# Designing a minibinder against a DUF302 domain-containing protein

The site on this DUF302 domain-containing protein from Chloroflexota mixes exposed nonpolar side chains with a strand edge, loop backbone and scattered polar groups. A binder has to cover the greasy surface while offering partners to the polar atoms it takes out of water.

Target sequence: MSDSTVELRTLLHLPVESALQQVRAALHAEGFIIVADVDVQALLRQQLATQFYPYWLLGVCDGDLMYRMLEVDPRLGLYLPHTVVVHDTGEGIEVHIQDPGIVLTPAAPPELVAAVEAARARFGRVIAALGAVPT

Starting binder, 74 residues: SFDYLRLNFDEFGSSIPVLQAILNFLRTIYQAFADMLRSGDGDDDEYDPEGLRRFLRELEEEMDEVRRRIEARQ

Co-folded model of the target and the binder:
């Protein structure tokens, strides 16, 4: 049973553009990079003529974790990049980070478990940093 | 290229694993929207089917560009 005390979600009281700036900064401070992102609201408006609320998908990677995962099993690439959702809930901007532990099985080697737990802790610090931002 | 979709090739040196992660990100988006088109049911969804086909075609072009970058590094 994985340790679920690490919080991977927070609610921000900022405009979405400011929330995104804070998310990018917090990820970079922990050594993550954003390899791709999608503004889903703009996508739906421009391509499908559909109104939507502010909603962003970010694809996030860490080089060392990625190589450790792929050394264990190349098929773990199906779980990359890690996903971060930033969206308007009507009560604030929610930031939610996919738990990297979804790749762990009972047979996972110790070095993968350690790398995943370290990544989870880093994502938890990202969330904590966002919660500390003055409004 | 799109205003709403950004691919950050240069920030990580464009290694093959990073490019494969970007491709997987695009593939996931592609599948979600391709499934909308195949379902053909717009009862609850007000969308433009021609717009969706155009988007999927443009997304395929982006995916092909990522594949070319991967091939260039092999």
């Amino acid at each position: 049973m994985s340790d679920s005390t690490v919080e991977l979600r927070t609610l921000l009281h900022l405009p979405v553009e400011s929330a995104l700036q804070q998310v990018r900064a917090a990820l970079h401070a922990e050594g993550f990079i954003i390899v791709a992102d999608v503004d889903v609201q703009a996508l739906l408006r421009q391509q499908l003529a559909t109104q939507f609320y502010p909603y962003w998908l970010l694809g996030v990677c860490d080089g060392d974790l990625m190589y450790r995962m792929l050394e264990v099993d190349p098929r773990l690439g199906l779980y990359l990049p890690h996903t971060v959702v930033v969206h308007d809930t009507g009560e604030g901007i929610e930031v939610h980070i996919q738990d990297p532990g979804i790749v762990l099985t009972p047979a996972a080697p110790p070095e993968l478990v350690a790398a995943v737990e370290a990544a989870r802790a880093r994502f938890g610090r990202v969330i904590a940093a966002l919660g500390a931002v003055p409004t | 290229s799109f205003d709403y979709l950004r691919l950050n090739f240069d920030e990580f040196g464009s290694s093959i694993p990073v490019l494969q992660a970007i491709l997987n990100f695009l593939r996931t988006i592609y599948q979600a929207f391709a499934d909308m088109l195949r379902s053909g049911d717009g009862d609850d969804d007000e969308y433009d089917p021609e717009g969706l086909r155009r988007f999927l075609r443009e997304l395929e072009e982006e995916m092909d560009e990522v594949r070319r970058r991967i091939e260039a590094r092999q």

The starting binder ran a short strand along target V35–D39. Its first helix crossed the surface around target V35, M66 and P81, and its second lay near target L43, Q47 and L48. All structures and outcomes here are computed predictions, with no experimental check. Each variant was made from and compared with the baseline, the best design up to that point.

## 1. D3S and V18F

With D3S and V18F, predicted affinity was higher, and this variant became the baseline. In the binder's first helix, V18 had reached only target V35, whereas F18 also covered I33 and M66. Binder S3 merely grazed target Q46. The ring's wider nonpolar coverage was a plausible cause, though neither replacement was tested alone.

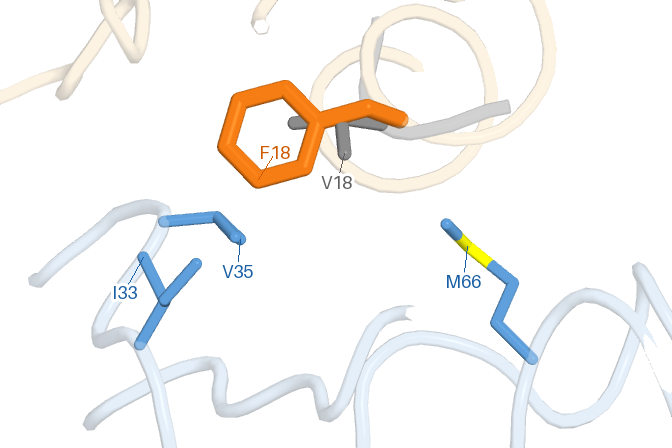
V18F beside target I33, V35 and M66, with the old side chain in gray, the new one in orange and target residues in blue. Only one of the repeated predictions is pictured each time, with dashes for its possible hydrogen bonds; the text follows the consensus of the predictions, so the two can differ.

## 2. Y4W and T28R

Y4W with T28R ranked about the same, so the baseline stayed. Binder W4 kept the backbone hydrogen bond to target D39 and reached V38, but gave up tyrosine's contact with Q46 and hydrogen bond to Q47. Unlike threonine, binder R28 hydrogen-bonded to the backbone of target L78, L80 and P81. Gains and losses may have cancelled.

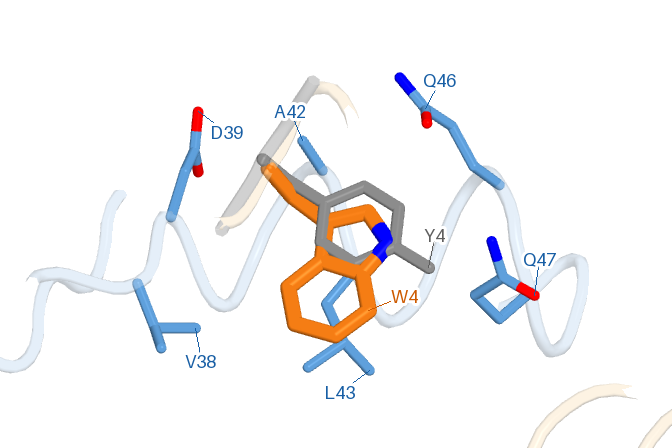
Y4W with target V38, D39, A42, L43, Q46 and Q47.

## 3. S3N

S3N left predicted binding essentially unchanged and was not kept. The longer side chain in this binder loop formed a hydrogen bond to target Q46, which serine had only brushed. Such a bond may gain little over those that both amides can make with water.

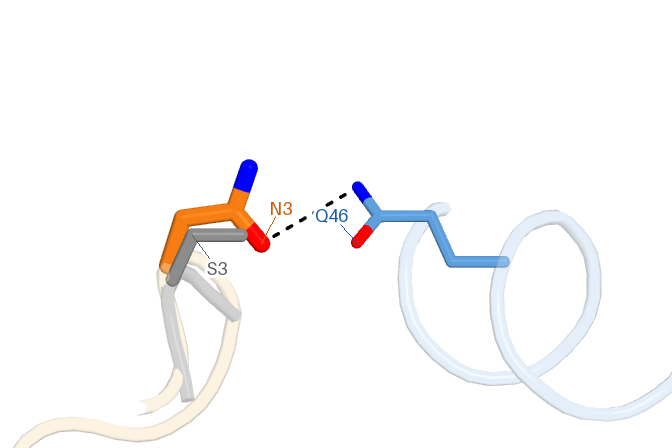
S3N next to target Q46.

## 4. F2L and F18M

Combining F2L and F18M made no clear difference to the ranking, and neither was retained. Binder position 2 stayed at the fringe of target Q47. Binder M18 touched V35 but lost the ring's contacts with target I33 and M66, suggesting that this wider coverage was not essential.

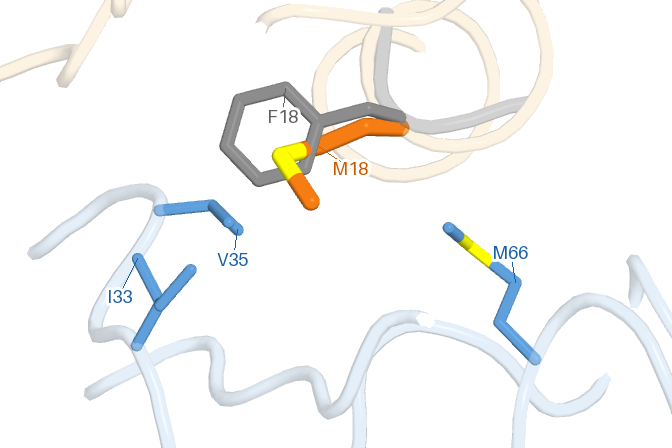
F18M with target I33, V35 and M66.

## 5. F55I

F55I strengthened predicted binding and was carried forward. In the binder's second helix, isoleucine kept phenylalanine's contacts with target L43 and Q47 and added L48. Binder R54 now hydrogen-bonded to the side chain and backbone of target Q47, while binder Y4 let go of Q46 and Q47. The smaller, branched side chain probably fitted more closely against the target's leucines.

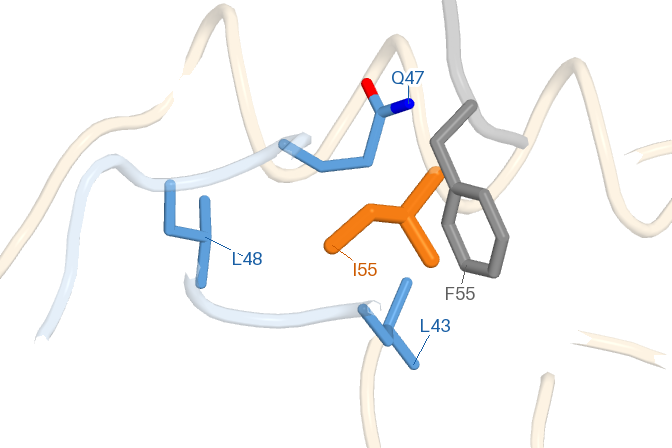
F55I among target L43, Q47 and L48.

## 6. R6N, F18G, I55F and E58D

The variant carrying R6N, F18G, I55F and E58D ranked level with the baseline and was set aside. On the binder's strand, N6 removed a positive charge near target R24 and added a side-chain hydrogen bond to D37. Meanwhile binder G18 lost target M66, F55 lost L48, and both R54 and D58 lacked the earlier hydrogen bonds to target Q47. Better strand chemistry may have offset these losses.

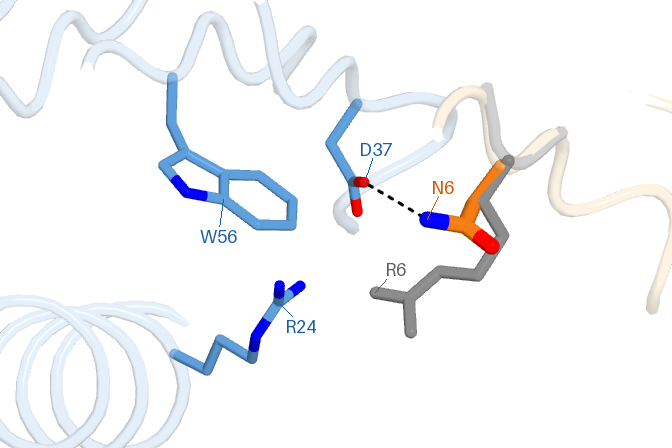
R6N with target R24, D37 and W56.

## 7. T28R

For T28R alone, predicted affinity held steady, as did the baseline. Arginine again reached from the binder's first helix to the backbone of target L78, L80 and P81. It is a natural donor for carbonyl oxygens, but the cost of dehydrating and ordering it may have consumed the gain.

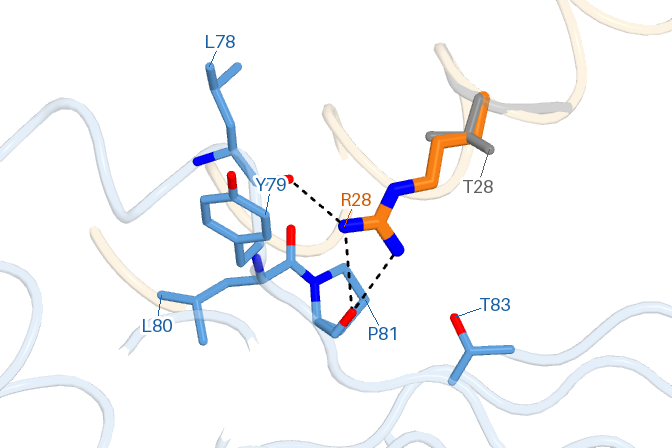
T28R beside target L78, Y79, L80, P81 and T83.

## 8. F12E and T28R

Pairing F12E with T28R also ranked about the same and was not adopted. Binder F12 had rested against target I33 and V35, while glutamate made no lasting contact. Binder R28 repeated its backbone bonds. Since T28R alone was neutral, the loop ring appeared dispensable in this setting.

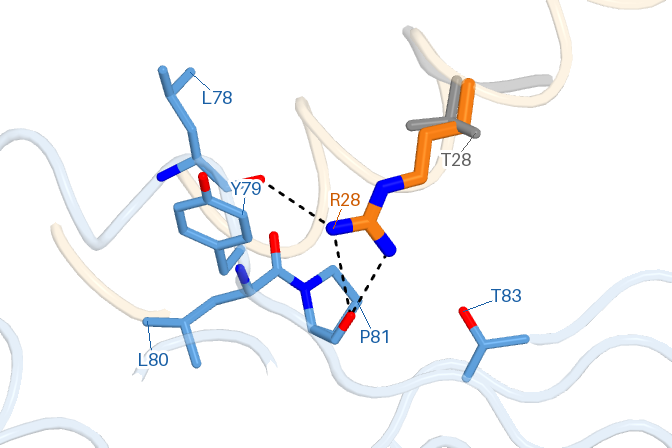
T28R with target L78 through P81 and T83.

## 9. F12Y, I29A, D48N and E58W

Predicted binding was far weaker with F12Y, I29A, D48N and E58W, which were discarded. Binder Y12 lost target V35, A29 no longer reached V38, and W58 gave up the hydrogen bond to Q47. Binder N48 gained a backbone bond to target L48. Lost contacts at binder positions 12 and 58 had been tolerated before, so a cavity at 29 or tryptophan's bulk were plausible causes.

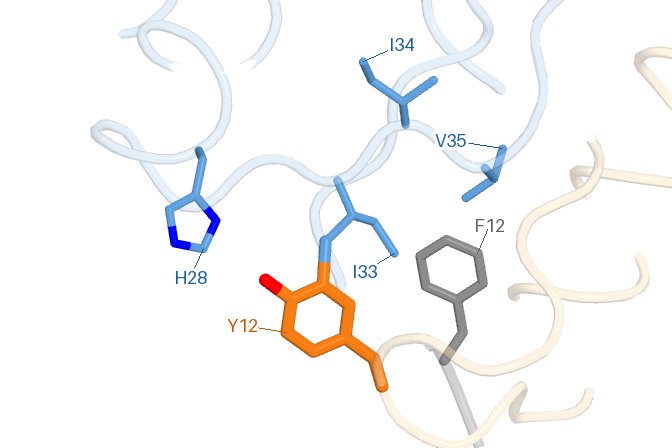
F12Y near target H28, I33, I34 and V35.

## 10. A21E and E58K

A21E plus E58K ranked worse, leaving the baseline in place. Binder A21 had sat against target L80 and P81. Glutamate extended to target C61 and M66 as well, and binder F18 lost M66. Binder K58 touched target Q47 without hydrogen-bonding to it. Placing a carboxylate among nonpolar side chains was the likelier penalty.

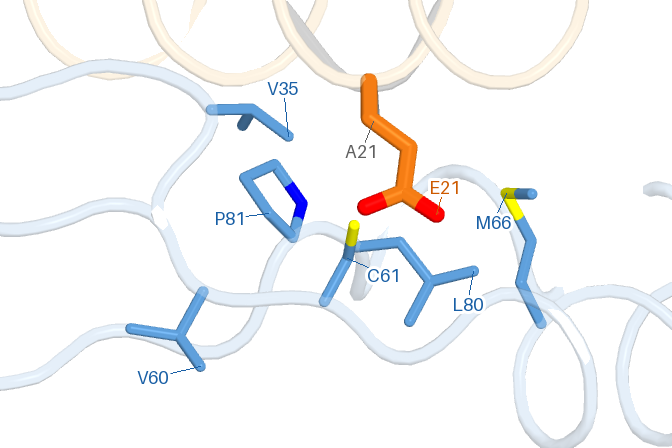
A21E among target V35, V60, C61, M66, L80 and P81.

## 11. Y4W, T28R, M36I and E62A

Together, Y4W, T28R, M36I and E62A gave higher predicted affinity and formed the new baseline. Binder W4 added target V38 to its contacts with A42 and L43, and R28 bonded to the backbone of target P81. Binder F25 shifted from target D37 and V38 toward L58, and binder I29 gained L57.

Binder positions 36 and 62 had no stable target contact before or after. Since Y4W with T28R had been neutral on an earlier baseline, an indirect effect on the binder's helices was possible, but no replacement could be credited individually.

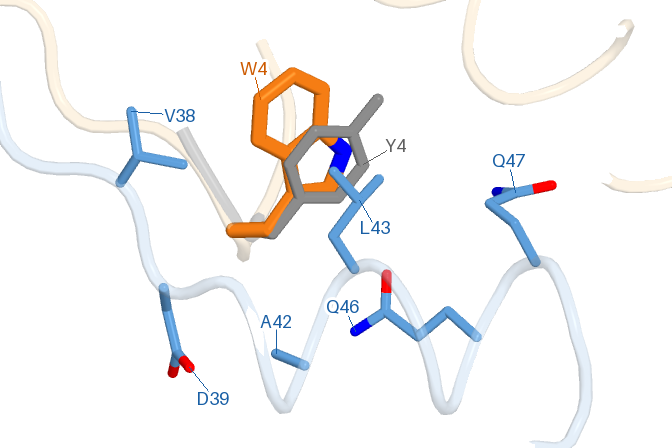
Y4W alongside target V38, D39, A42, L43, Q46 and Q47.

## 12. L7M and E11F

L7M and E11F brought no real change in predicted affinity and were dropped. Binder M7, like leucine, only skimmed target V35 and A36. Binder F11 settled onto target I33 and V35, but neighbouring F12 lost V35, so the rings may simply have shared one patch.

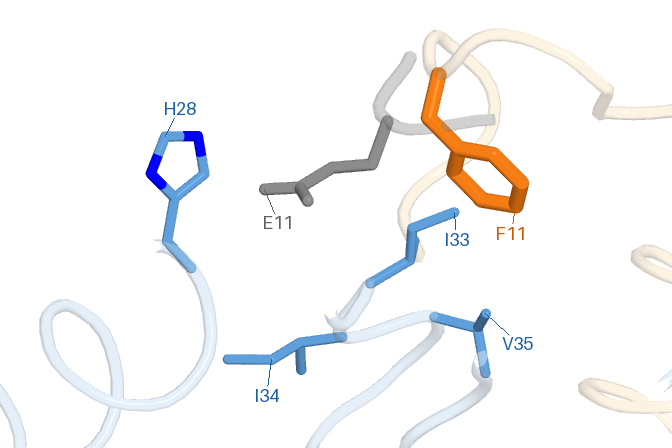
E11F near target H28, I33, I34 and V35.

## 13. R6D, L7Y, L52W and R54S

R6D, L7Y, L52W and R54S lowered predicted affinity and were not kept. Binder D6 preserved the backbone bond to target D37 but put a negative charge beside it, which probably caused repulsion. Binder S54 lost arginine's hydrogen bonds to target Q47. Binder W52 added target L44, while Y7 remained marginal.

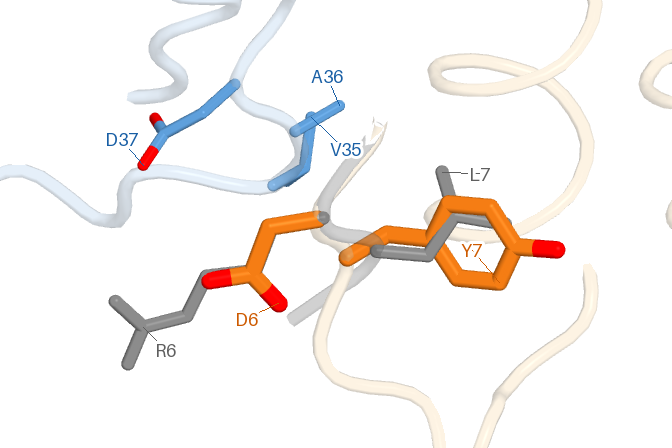
R6D and L7Y along target V35, A36 and D37.

## 14. E11V, P17L, F18W and F25I

The set E11V, P17L, F18W and F25I ranked far worse, and the baseline stood. Binder V11, L17 and W18 all gained contacts, including target I33, L70 and G63, respectively. However, binder F25 had spanned target A36, L57, L58, G59 and P81, and isoleucine retained only P81. Emptying that pocket was the most plausible cause, although binder F12 and A21 also lost contacts.

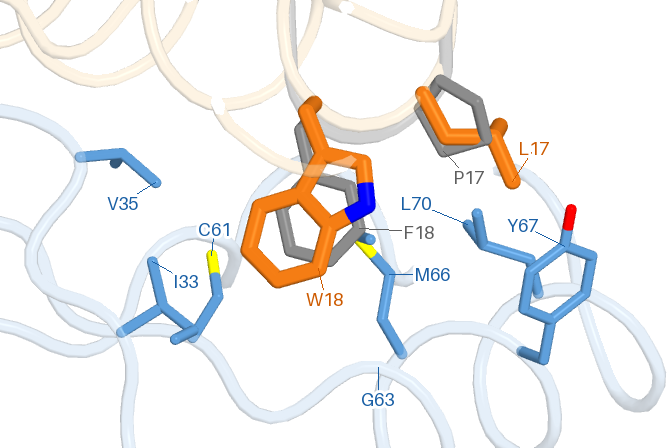
F18W and P17L with target I33, V35, C61, G63, M66, Y67 and L70.

## 15. L5R and E11R

With L5R and E11R, predicted binding became much weaker, so both were discarded. Binder position 5 hardly touched target D37 and V38 either way, and R11 lost glutamate's faint contact with I33 and I34. Binder F12 lost target V35 and F18 lost I33, but these modest shifts did not explain so large a drop.

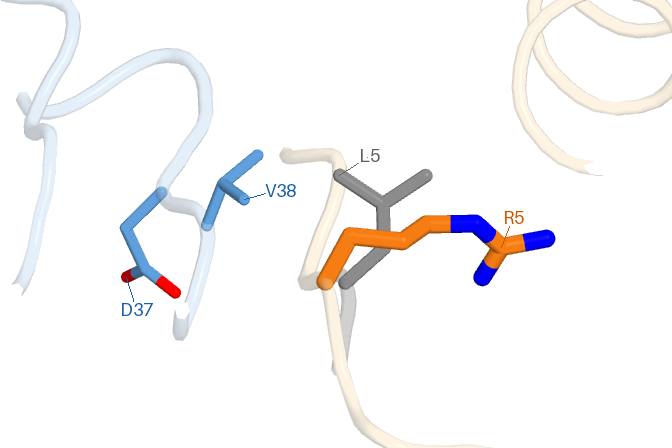
L5R beside target D37 and V38.

## 16. R6N, F18L, R28Q and G40A

R6N, F18L, R28Q and G40A produced weaker predicted binding and were not adopted. Binder N6 again bonded to target D37, but L18 kept only M66, losing I33 and C61. Binder Q28 lost the bond to the backbone of target P81, and A40 made no lasting contact. The losses may have added up, since changes at 18 and 28 had mattered little in several earlier variants.

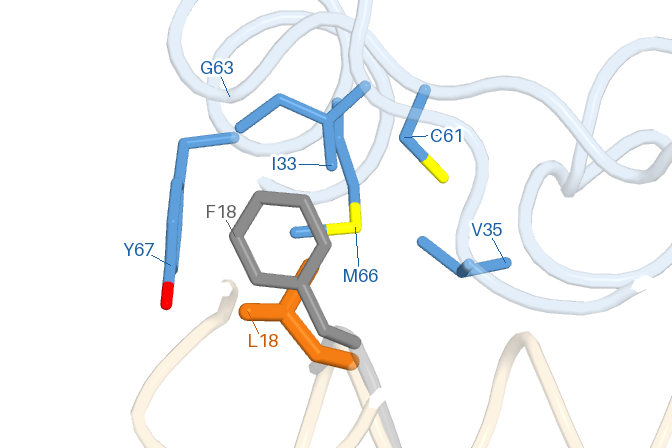
F18L with target I33, V35, C61, G63, M66 and Y67.

## What the predictions favor

Variant 11 was the best design overall. It carried D3S, Y4W, V18F, T28R, M36I, F55I and E62A, ranked far better than the start and had a confidently predicted interface.

Final sequence: SFSWLRLNFDEFGSSIPFLQAILNFLRRIYQAFADILRSGDGDDDEYDPEGLRRILRELEEAMDEVRRRIEARQ

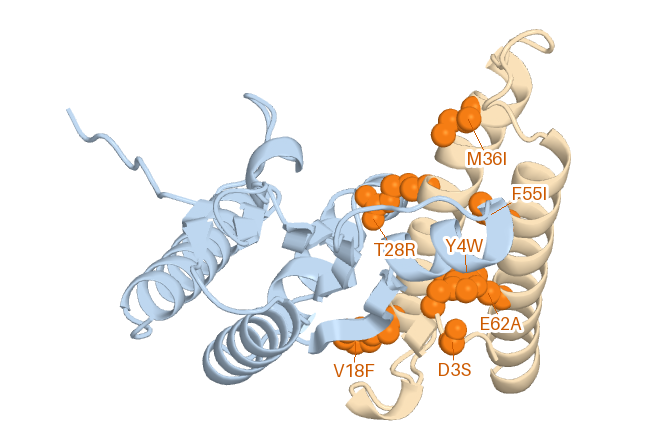
The final complex, with the target in pale blue, the binder in pale orange and side chains that differ from the start as orange spheres.

The predictions favored a binder whose positions 4, 6 and 8 paired with the backbone of target D39, D37 and V35, beside a nonpolar helix face. That face had an aromatic ring at 25 against target L57–G59, a small residue at 21 against L80 and P81, and isoleucine at 29 against V38 and L57. Phenylalanine suited binder position 18 but was not indispensable. Most of these preferences were inferred from combined replacements.

The clearest single gain was isoleucine at binder position 55, against target L43 and L48, with binder R54 and E58 bonding to Q47 nearby. Extra hydrogen bonds from binder positions 3 and 28 did little alone. The changes to avoid, each seen only alongside others, were shrinking binder positions 25 or 29, placing an acid at 21 or 6, and introducing arginines at 5 and 11.